# Antibody variants against an HP1 phage protein

The target is the uncharacterized 12.7 kDa protein in the lys 3' region of Haemophilus phage HP1.

Target sequence: MEKLYLDLLITGEDITLDSGNQPLICDNRISIAQDIKHAILESGLATQLIAERSRILRRDIILQMVLLVEEDVRLIPGTVSISEERLGQLFITAETYEFGRLDELELRLNE

Starting antibody Fv, with its heavy (HC) and light (LC) chains each numbered sequentially: VH: QVQLVQSGAEVKKPGSSVKVSCKASGGSSSRALYSWVRQAPGQGLEYLGWILTSSGETKYNEKFKGRVTITADKSTSTAYMELSSLRSEDTAVYYCARNSGHGNPRGAGAYWGQGTMVTVSS VL: DVVMTQSPLSLPVTLGQPASISCRSSQSLLSGMGFTGLYWFQQRPGQSPRRLIYKASNRDSGVPDRFSGSGSGTDFTLKISRVEAEDVGVYYCMQAFRPEQTFGQGTKLEIK

Predicted complex (target, then binder):
């Protein structure tokens, strides 16, 4: 416990602890979640989604985001789900081969 | 694109270790996937493992687990592969390969290094 | 581990004729959303491998259109519509559907 906190403080990583989680497992799941966000934001699909008014075309863009996220080698293909609760608010779920199911990831595109 | 330049050929004795470097130039993104692949003389390609530079996460071929260590230095865009307890059957050309771009795409191999011959002989 | 099996292992071809290489995986390489984790590489004599096809059917930049990939699930094919002298070498399929990546045995293409 103490050694793991020192390692995180030395690296400058911000810790978000789930109830009862080991910091090392949390670090890996946080890293994957950050990479998912970066992949979507860097792809240009987020910009396309913000500009799109058609519900059908928005669904197509979200499908393209799912396919992009499924290219992450750490994720189990077929387990990625992206939903839009309201305009510009996405919730992403996925399962990993080694670190279990990710906590639901929120991505806000309007900021 | 990306150019991958590997360290030079090595001759090693059984029981020693070797560390091969792979320096990337060109391209972008600190989120690279480096794979290491070897090819014994007259044989096919054999996967050793990969490293994802964004997290430092690695995956190894179980055949080599315990003998292979893959690391990376994002600041120099260099990946390393170290193989310990060398045997004569480890004589091979060792290649690094890298993904092509953004995110963490599956399957390295958009770019390949020139290969590093490692000869293990007594 | 996913086992990748290529056939044939040796492929002598007359210049200008078509060639076809088969790759079979021990498990499906297709996700429910259409991602396919199958890749093709060419290794010319004395050279490093070069990727030809990514995600089963997509040609890499600079790869001639005489090369095409097809297949789904467990059965995949690389085709060369008209073999040229520069196509001599060994061709490998590779799966990257799972994190533990694996190669086929290779298919050596030679001109008769």

The structures and binding effects described here, however plausible, are computed predictions and have not been measured.

## The loops around target Glu70 and Arg74

Candidate 1 combines HC Leu52→Ile, LC Met33→Tyr and LC Arg98→Thr. In the starting design, the first baseline, HC Leu52 rests against target Arg74, LC Met33 against target Val66 and Glu70, and LC Arg98 against target Tyr97. With these edits swapped in, does the binder hold the target any differently?

Result: Yes, it is predicted to hold on better, and it becomes the baseline. HC Ile52 still meets target Arg74, LC Thr98 only grazes target Tyr97, and LC Tyr33 spreads over target Leu63, Val66, Leu67 and Gly78. Covering this largely nonpolar patch may help, though no edit can be credited alone.

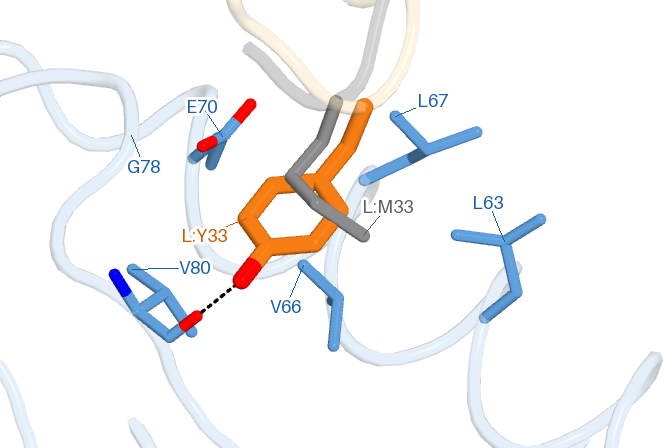
LC Met33→Tyr near target Leu63, Val66, Leu67 and Gly78, with the old side chain gray, the new one orange and target residues blue. Only one of the repeated predictions is pictured each time, with dashes for its possible hydrogen bonds; only those that persist from model to model count as bonds in the text.

Candidate 2 pairs HC His102→Gly with LC Gly37→Phe. The histidine leans on target Glu42, while LC Gly37 has no steady partner. Would these edits hurt how the binder sticks?

Result: No, they are predicted to help, and both are carried forward. LC Phe37 lies against target Glu70 and Pro77, while HC Gly102 scarcely reaches target Glu42. Nearby, LC Phe35 shifts from target Glu71 to Leu67. The new ring plausibly fills an empty space, although the heavy-chain edit may also contribute.

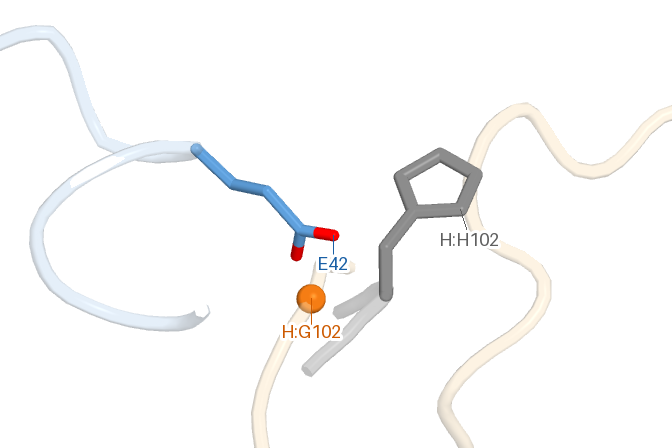
HC His102→Gly beside target Glu42.

## HC CDR3 and CDR2 near target Val73

Candidate 3 carries HC Trp50→Gln and HC Asn104→Trp. HC Trp50 covers target Val73 and Arg74. HC Asn104 hydrogen-bonds to target Asp35 and pairs backbone to backbone with target Val73. Do the edits hurt or help binding?

Result: They hurt badly in the prediction, and the baseline stays. The binder cannot be placed reliably, so its new contacts are unknown. Removing a broad aromatic surface, crowding a small polar site, or both could be responsible.

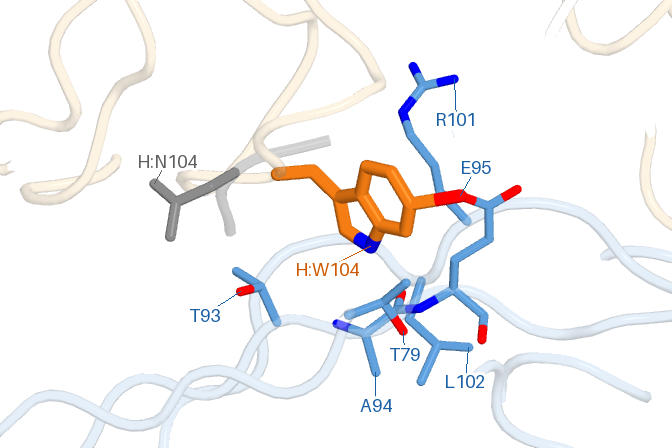
HC Asn104→Trp near target Thr79, Thr93 and Glu95, with the baseline binder overlaid on the candidate's pose.

Candidate 4 makes HC Ser55→Asn and HC Asn104→Arg. The serine only brushes target Ser31 and Arg74, while HC Asn104 bonds to target Asp35 and Val73. What does this pair do to affinity?

Result: It reduces predicted affinity, and neither edit is kept. HC Asn55 hydrogen-bonds to target Asn28 and touches target Ser31, but HC Arg104 loses the asparagine's bonds and merely skims target Ser43, Gln64 and Leu68. A long side chain may fit poorly here and push the binder into a different pose.

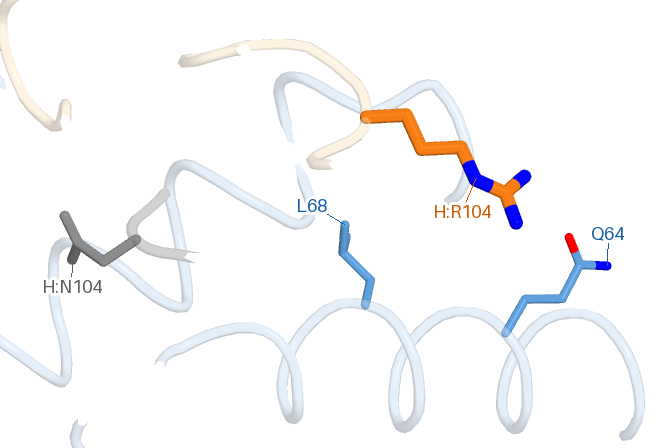
HC Asn104→Arg near target Gln64 and Leu68, with the baseline binder overlaid on the candidate's pose.

## The CDR1 loops and their neighbors

Candidate 5 brings together LC Ser31→Lys, LC Phe37→Val and LC Pro99→Val. The serine hydrogen-bonds to target Glu70 and touches target Pro77, the phenylalanine lies against both, and the proline meets target Tyr97. Is this an upgrade?

Result: No, it is a large predicted downgrade and is set aside. No trustworthy pose emerges to explain it. Lysine may be too long for the serine's site despite the nearby acid, and valine too short to replace the ring, but the effects cannot be separated.

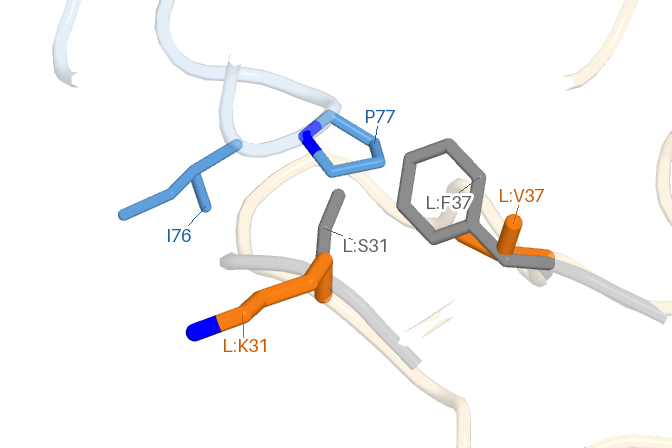
LC Ser31→Lys and LC Phe37→Val near target Ile76 and Pro77, with the baseline binder overlaid on the candidate's pose.

Candidate 6 has HC Ser55→Tyr and LC Tyr33→Phe. The serine barely reaches target Ser31 and Arg74. In this baseline, LC Tyr33 covers target Val66, Leu67, Glu70 and Gly78 and hydrogen-bonds to the backbone of target Val80. Do the edits improve complementarity?

Result: No, modelled binding is about unchanged, so the baseline stands. LC Phe33 covers the same patch without the hydrogen bond. HC Tyr55 meets target Ser31, Gln34 and Asp35, while HC Arg31 loses its salt bridge to target Asp35. The hydroxyl of LC Tyr33 may be dispensable, or gains and losses may cancel.

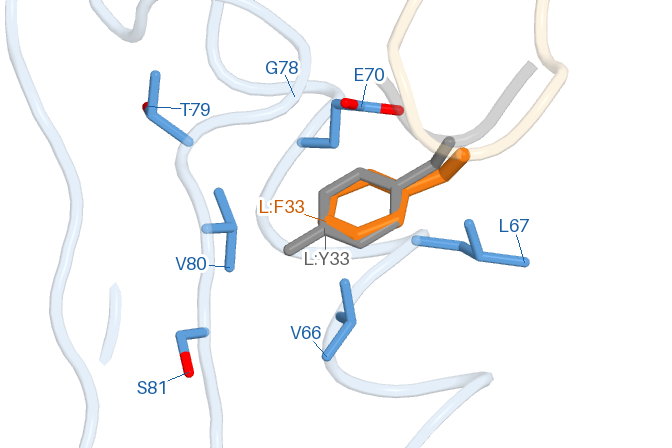
LC Tyr33→Phe among target Val66, Leu67, Glu70, Gly78 and Val80.

Candidate 7 is HC Arg31→Lys alone. The arginine forms a salt bridge with target Asp35 and both touches and hydrogen-bonds to target His38. If lysine takes its place, does the binder's grip change?

Result: Yes, the predicted grip weakens, and arginine stays. Lysine keeps the contacts with target His38 and bridges to target Glu42 instead, while LC Ser31 slips off target Pro77. Since the charge is unchanged, arginine's flat, branched tip may simply fit better. The lost bridge is an incomplete explanation, as candidate 6 also lacks it.

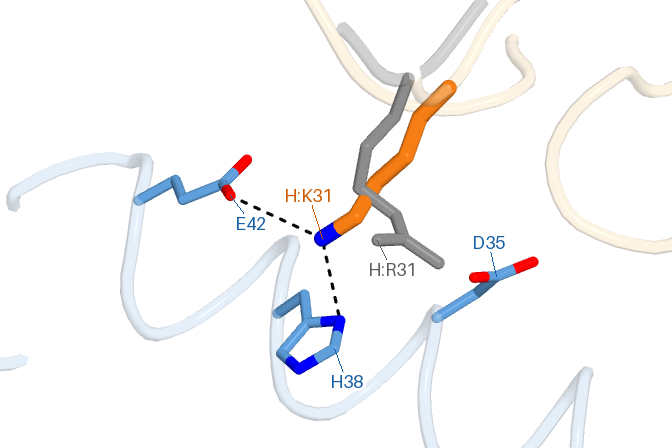
HC Arg31→Lys beside target Asp35, His38 and Glu42.

Candidate 8 joins LC Tyr33→Ile to LC Phe37→Lys. The tyrosine spans target Val66, Leu67, Glu70 and Gly78 and bonds to target Val80, while the phenylalanine rests on target Glu70 and Pro77. Would these edits hurt the binder's attachment?

Result: Yes, they are predicted to hurt, and both are dropped. LC Ile33 reaches only target Val66 and Leu67. LC Lys37 bonds to the backbone of target Glu70 and touches target Glu71, but leaves target Pro77. HC Glu57 also loses its salt bridge to target Arg74. The new polar contacts apparently do not make up for the lost coverage.

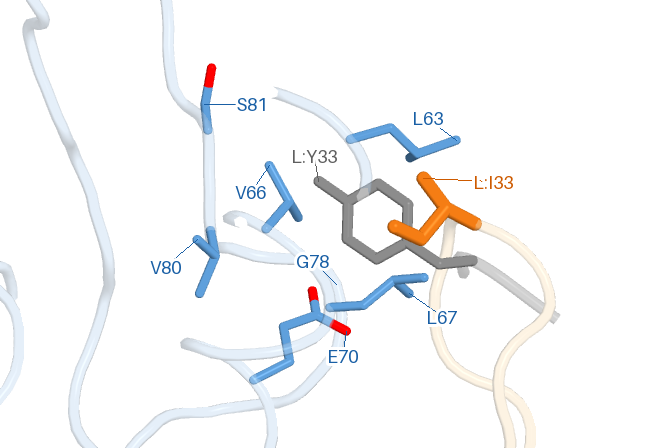
LC Tyr33→Ile near target Val66, Leu67, Gly78 and Val80.

## Target Tyr97 to Phe99 and the surrounding loops

Candidate 9 contains HC Glu57→Tyr, HC Asn104→Pro and LC Phe37→Tyr. The glutamate lies against target Arg74 and Phe99, forming a salt bridge with the former. The asparagine bonds to target Asp35 and Val73, and the phenylalanine covers target Glu70 and Pro77. Does the combination hurt or help?

Result: Neither, by prediction, and the baseline is retained. HC Tyr57 keeps the packing and trades the bridge for a hydrogen bond to target Glu98. LC Tyr37 keeps the ring's contacts and adds a bond to target Glu70. HC Pro104 gives up target Asp35, touches target Asp72 and preserves the backbone bond to target Val73. Compactness and that backbone pairing may matter more there than the asparagine's amide.

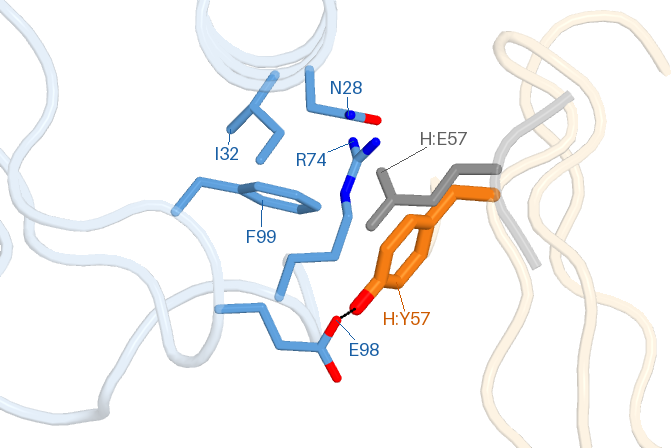
HC Glu57→Tyr beside target Arg74, Glu98 and Phe99.

Candidate 10 introduces HC Ser29→His and LC Pro99→Val. The serine just grazes target Glu42, and the proline sits against target Tyr97. What happens to affinity?

Result: Computed affinity falls, and the edits are left behind. HC His29 finds no steady partner, and LC Val99 still meets target Tyr97. Elsewhere, HC Glu57 comes close to the like-charged target Glu98. The contacts give no clear explanation, though proline's rigidity may help shape its loop.

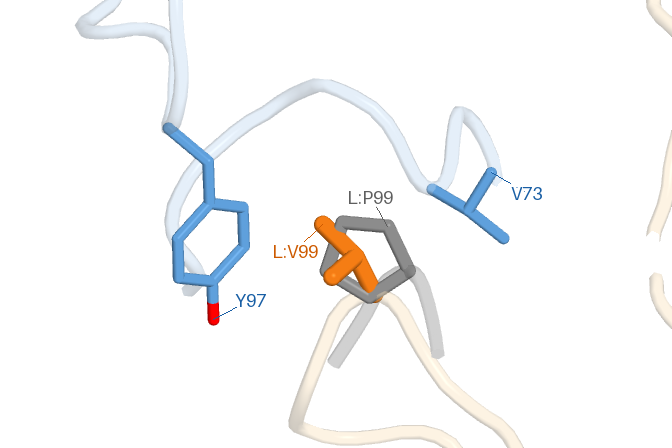
LC Pro99→Val near target Val73 and Tyr97.

## Target Leu67, Glu70 and the wider interface

Candidate 11 is the single edit LC Phe35→Gln. In the baseline, this ring leans on target Leu67. Is the edit an upgrade?

Result: Yes, it is a large predicted upgrade and sets the new baseline. LC Gln35 still touches target Leu67, and it hydrogen-bonds to that residue's backbone and to target Glu70. LC Tyr33 no longer presses against target Glu70. The likely reason for the gain is that an amide satisfies polar groups on this helix that a phenyl ring cannot.

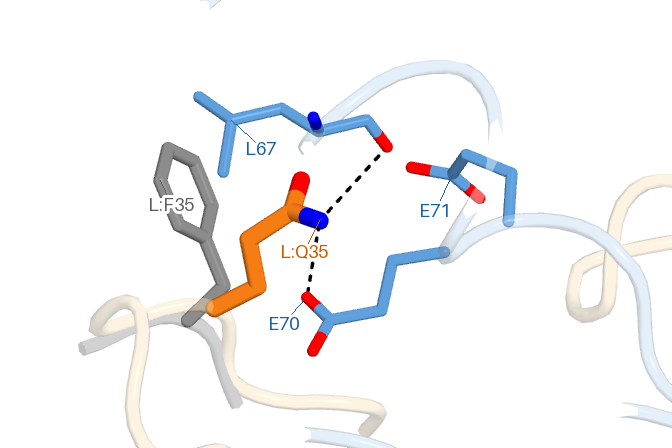
LC Phe35→Gln beside target Leu67, Glu70 and Glu71.

Candidate 12 combines HC Glu57→Tyr, LC Tyr33→Thr and LC Gln35→Asn. The glutamate meets target Arg74 and Phe99, LC Tyr33 covers target Val66, Leu67, Gly78 and Val80, and the glutamine bonds to target Leu67 and Glu70. Do the surfaces now fit better?

Result: No, predicted binding is much the same, and the baseline holds. LC Asn35 reproduces the glutamine's bonds, and HC Tyr57 again bonds to target Glu98. LC Thr33 keeps only target Val66 from the old patch but hydrogen-bonds to target Glu70. A ring at LC position 33 therefore seems optional, at least in this combination.

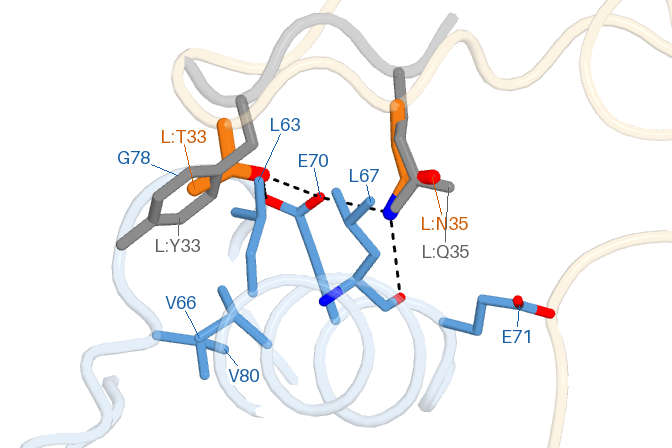
LC Tyr33→Thr and LC Gln35→Asn near target Val66, Leu67 and Glu70.

Candidate 13 pairs HC Lys59→Asp with LC Gly32→Tyr. The lysine forms a salt bridge with target Glu98, and the glycine hardly touches target Gly78. With these swapped in, does the binder hold on any differently?

Result: Not really; the modelled hold is as before, and neither edit is adopted. HC Asp59 puts a negative charge near target Glu98, while LC Tyr32 still only skims target Gly78. The contacts do not explain this tolerance, though an exposed salt bridge can be worth little in water.

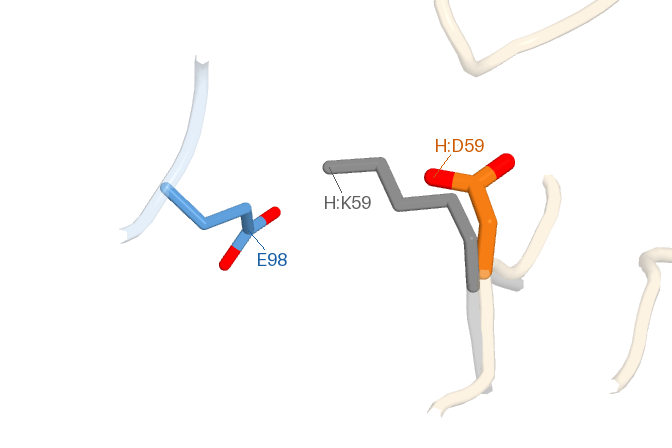
HC Lys59→Asp beside target Glu98.

Candidate 14 makes HC Pro105→Arg and LC Tyr33→Asn. The proline lightly brushes target Glu71. The tyrosine covers target Val66, Leu67, Gly78 and Val80, bonding to the backbone of the last. Would the edits hurt how the binder sticks?

Result: Yes, they are expected to hurt, and the baseline remains. HC Arg105 bonds extensively to the target backbone between Glu70 and Leu75, but HC Asn104 loses its bonds to target Asp35 and Val73. LC Asn33 leaves the nonpolar patch for target Glu70. Since threonine gives up much of that patch in candidate 12 with no net cost, the disturbed heavy-chain loop is a plausible cause, though neither edit is isolated.

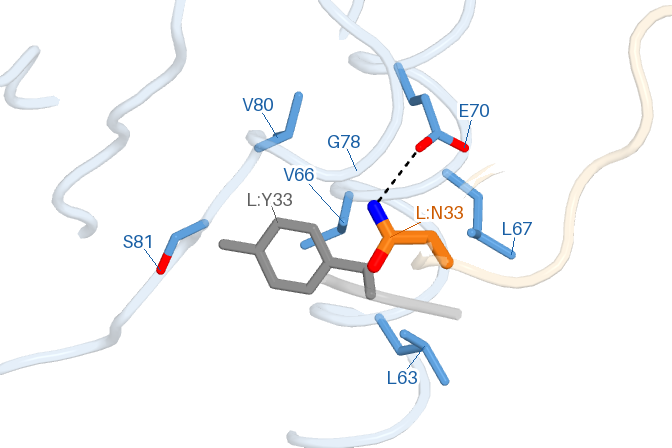
LC Tyr33→Asn near target Val66, Leu67, Glu70 and Val80.

Candidate 15 tests LC Gln35→Asn by itself. The glutamine touches target Leu67 and hydrogen-bonds to its backbone and to target Glu70. Does the edit hurt or help binding?

Result: Neither, in the prediction, and glutamine stays. Asparagine makes the same contacts, which suggests that the amide matters more than the exact length of the side chain.

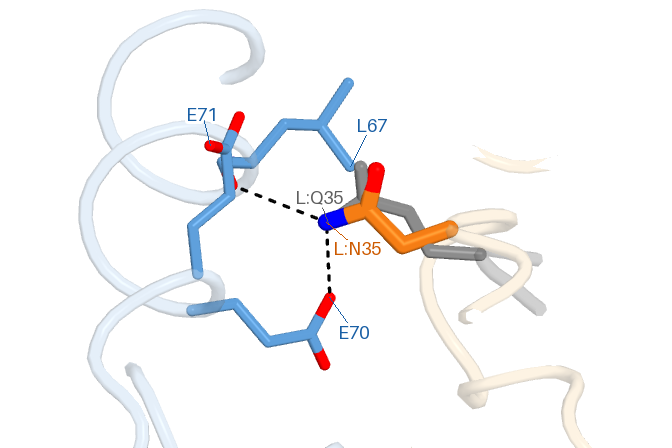
LC Gln35→Asn beside target Leu67, Glu70 and Glu71.

## The whole interface

The best design overall is candidate 11, which has a confidently modelled interface and is predicted to bind far better than the start. It carries HC Leu52→Ile, HC His102→Gly, LC Met33→Tyr, LC Phe35→Gln, LC Gly37→Phe and LC Arg98→Thr.

Its sequence: VH: QVQLVQSGAEVKKPGSSVKVSCKASGGSSSRALYSWVRQAPGQGLEYLGWIITSSGETKYNEKFKGRVTITADKSTSTAYMELSSLRSEDTAVYYCARNSGGGNPRGAGAYWGQGTMVTVSS VL: DVVMTQSPLSLPVTLGQPASISCRSSQSLLSGYGQTFLYWFQQRPGQSPRRLIYKASNRDSGVPDRFSGSGSGTDFTLKISRVEAEDVGVYYCMQAFTPEQTFGQGTKLEIK

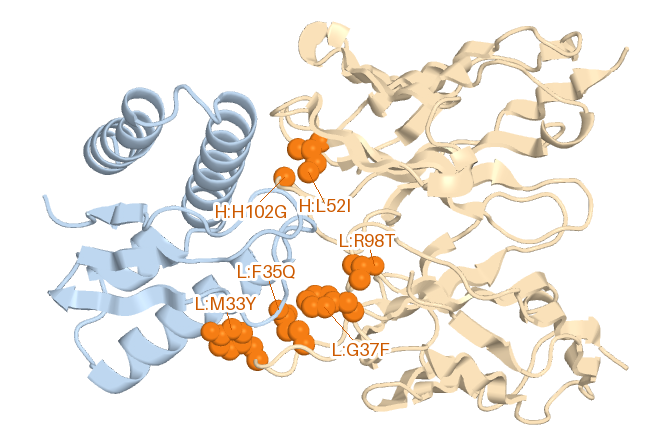
The whole complex, with the target pale blue, the binder pale orange and side chains that differ from the start as orange spheres.

On the light chain, the predictions most clearly favor an amide, Gln or Asn, at position 35, bonding to target Leu67 and Glu70. Evidence from combined edits also supports Phe or Tyr at LC 37, over target Glu70 and Pro77, and keeping LC Ser31 and LC Pro99. At LC 33, Tyr or Phe covers the patch around target Val66 and Leu67, though Thr is tolerated in one combination.

On the heavy chain, the predictions favor Arg over Lys at position 31, beside target His38, and a compact Asn or Pro at 104 that keeps the backbone bond to target Val73. HC 57 and HC 59 appear more permissive. HC Trp50 covers target Val73 and Arg74. HC Arg106 grips the target backbone from Glu70 to Leu75 and LC Lys55 pairs with target Glu71, although neither is tested by an edit.

The poorer predictions, mostly from combined edits, argue against bulky residues at HC 104, losing the rings at HC 50 or LC 37, and adding Lys or Arg merely because the nearby target surface is acidic.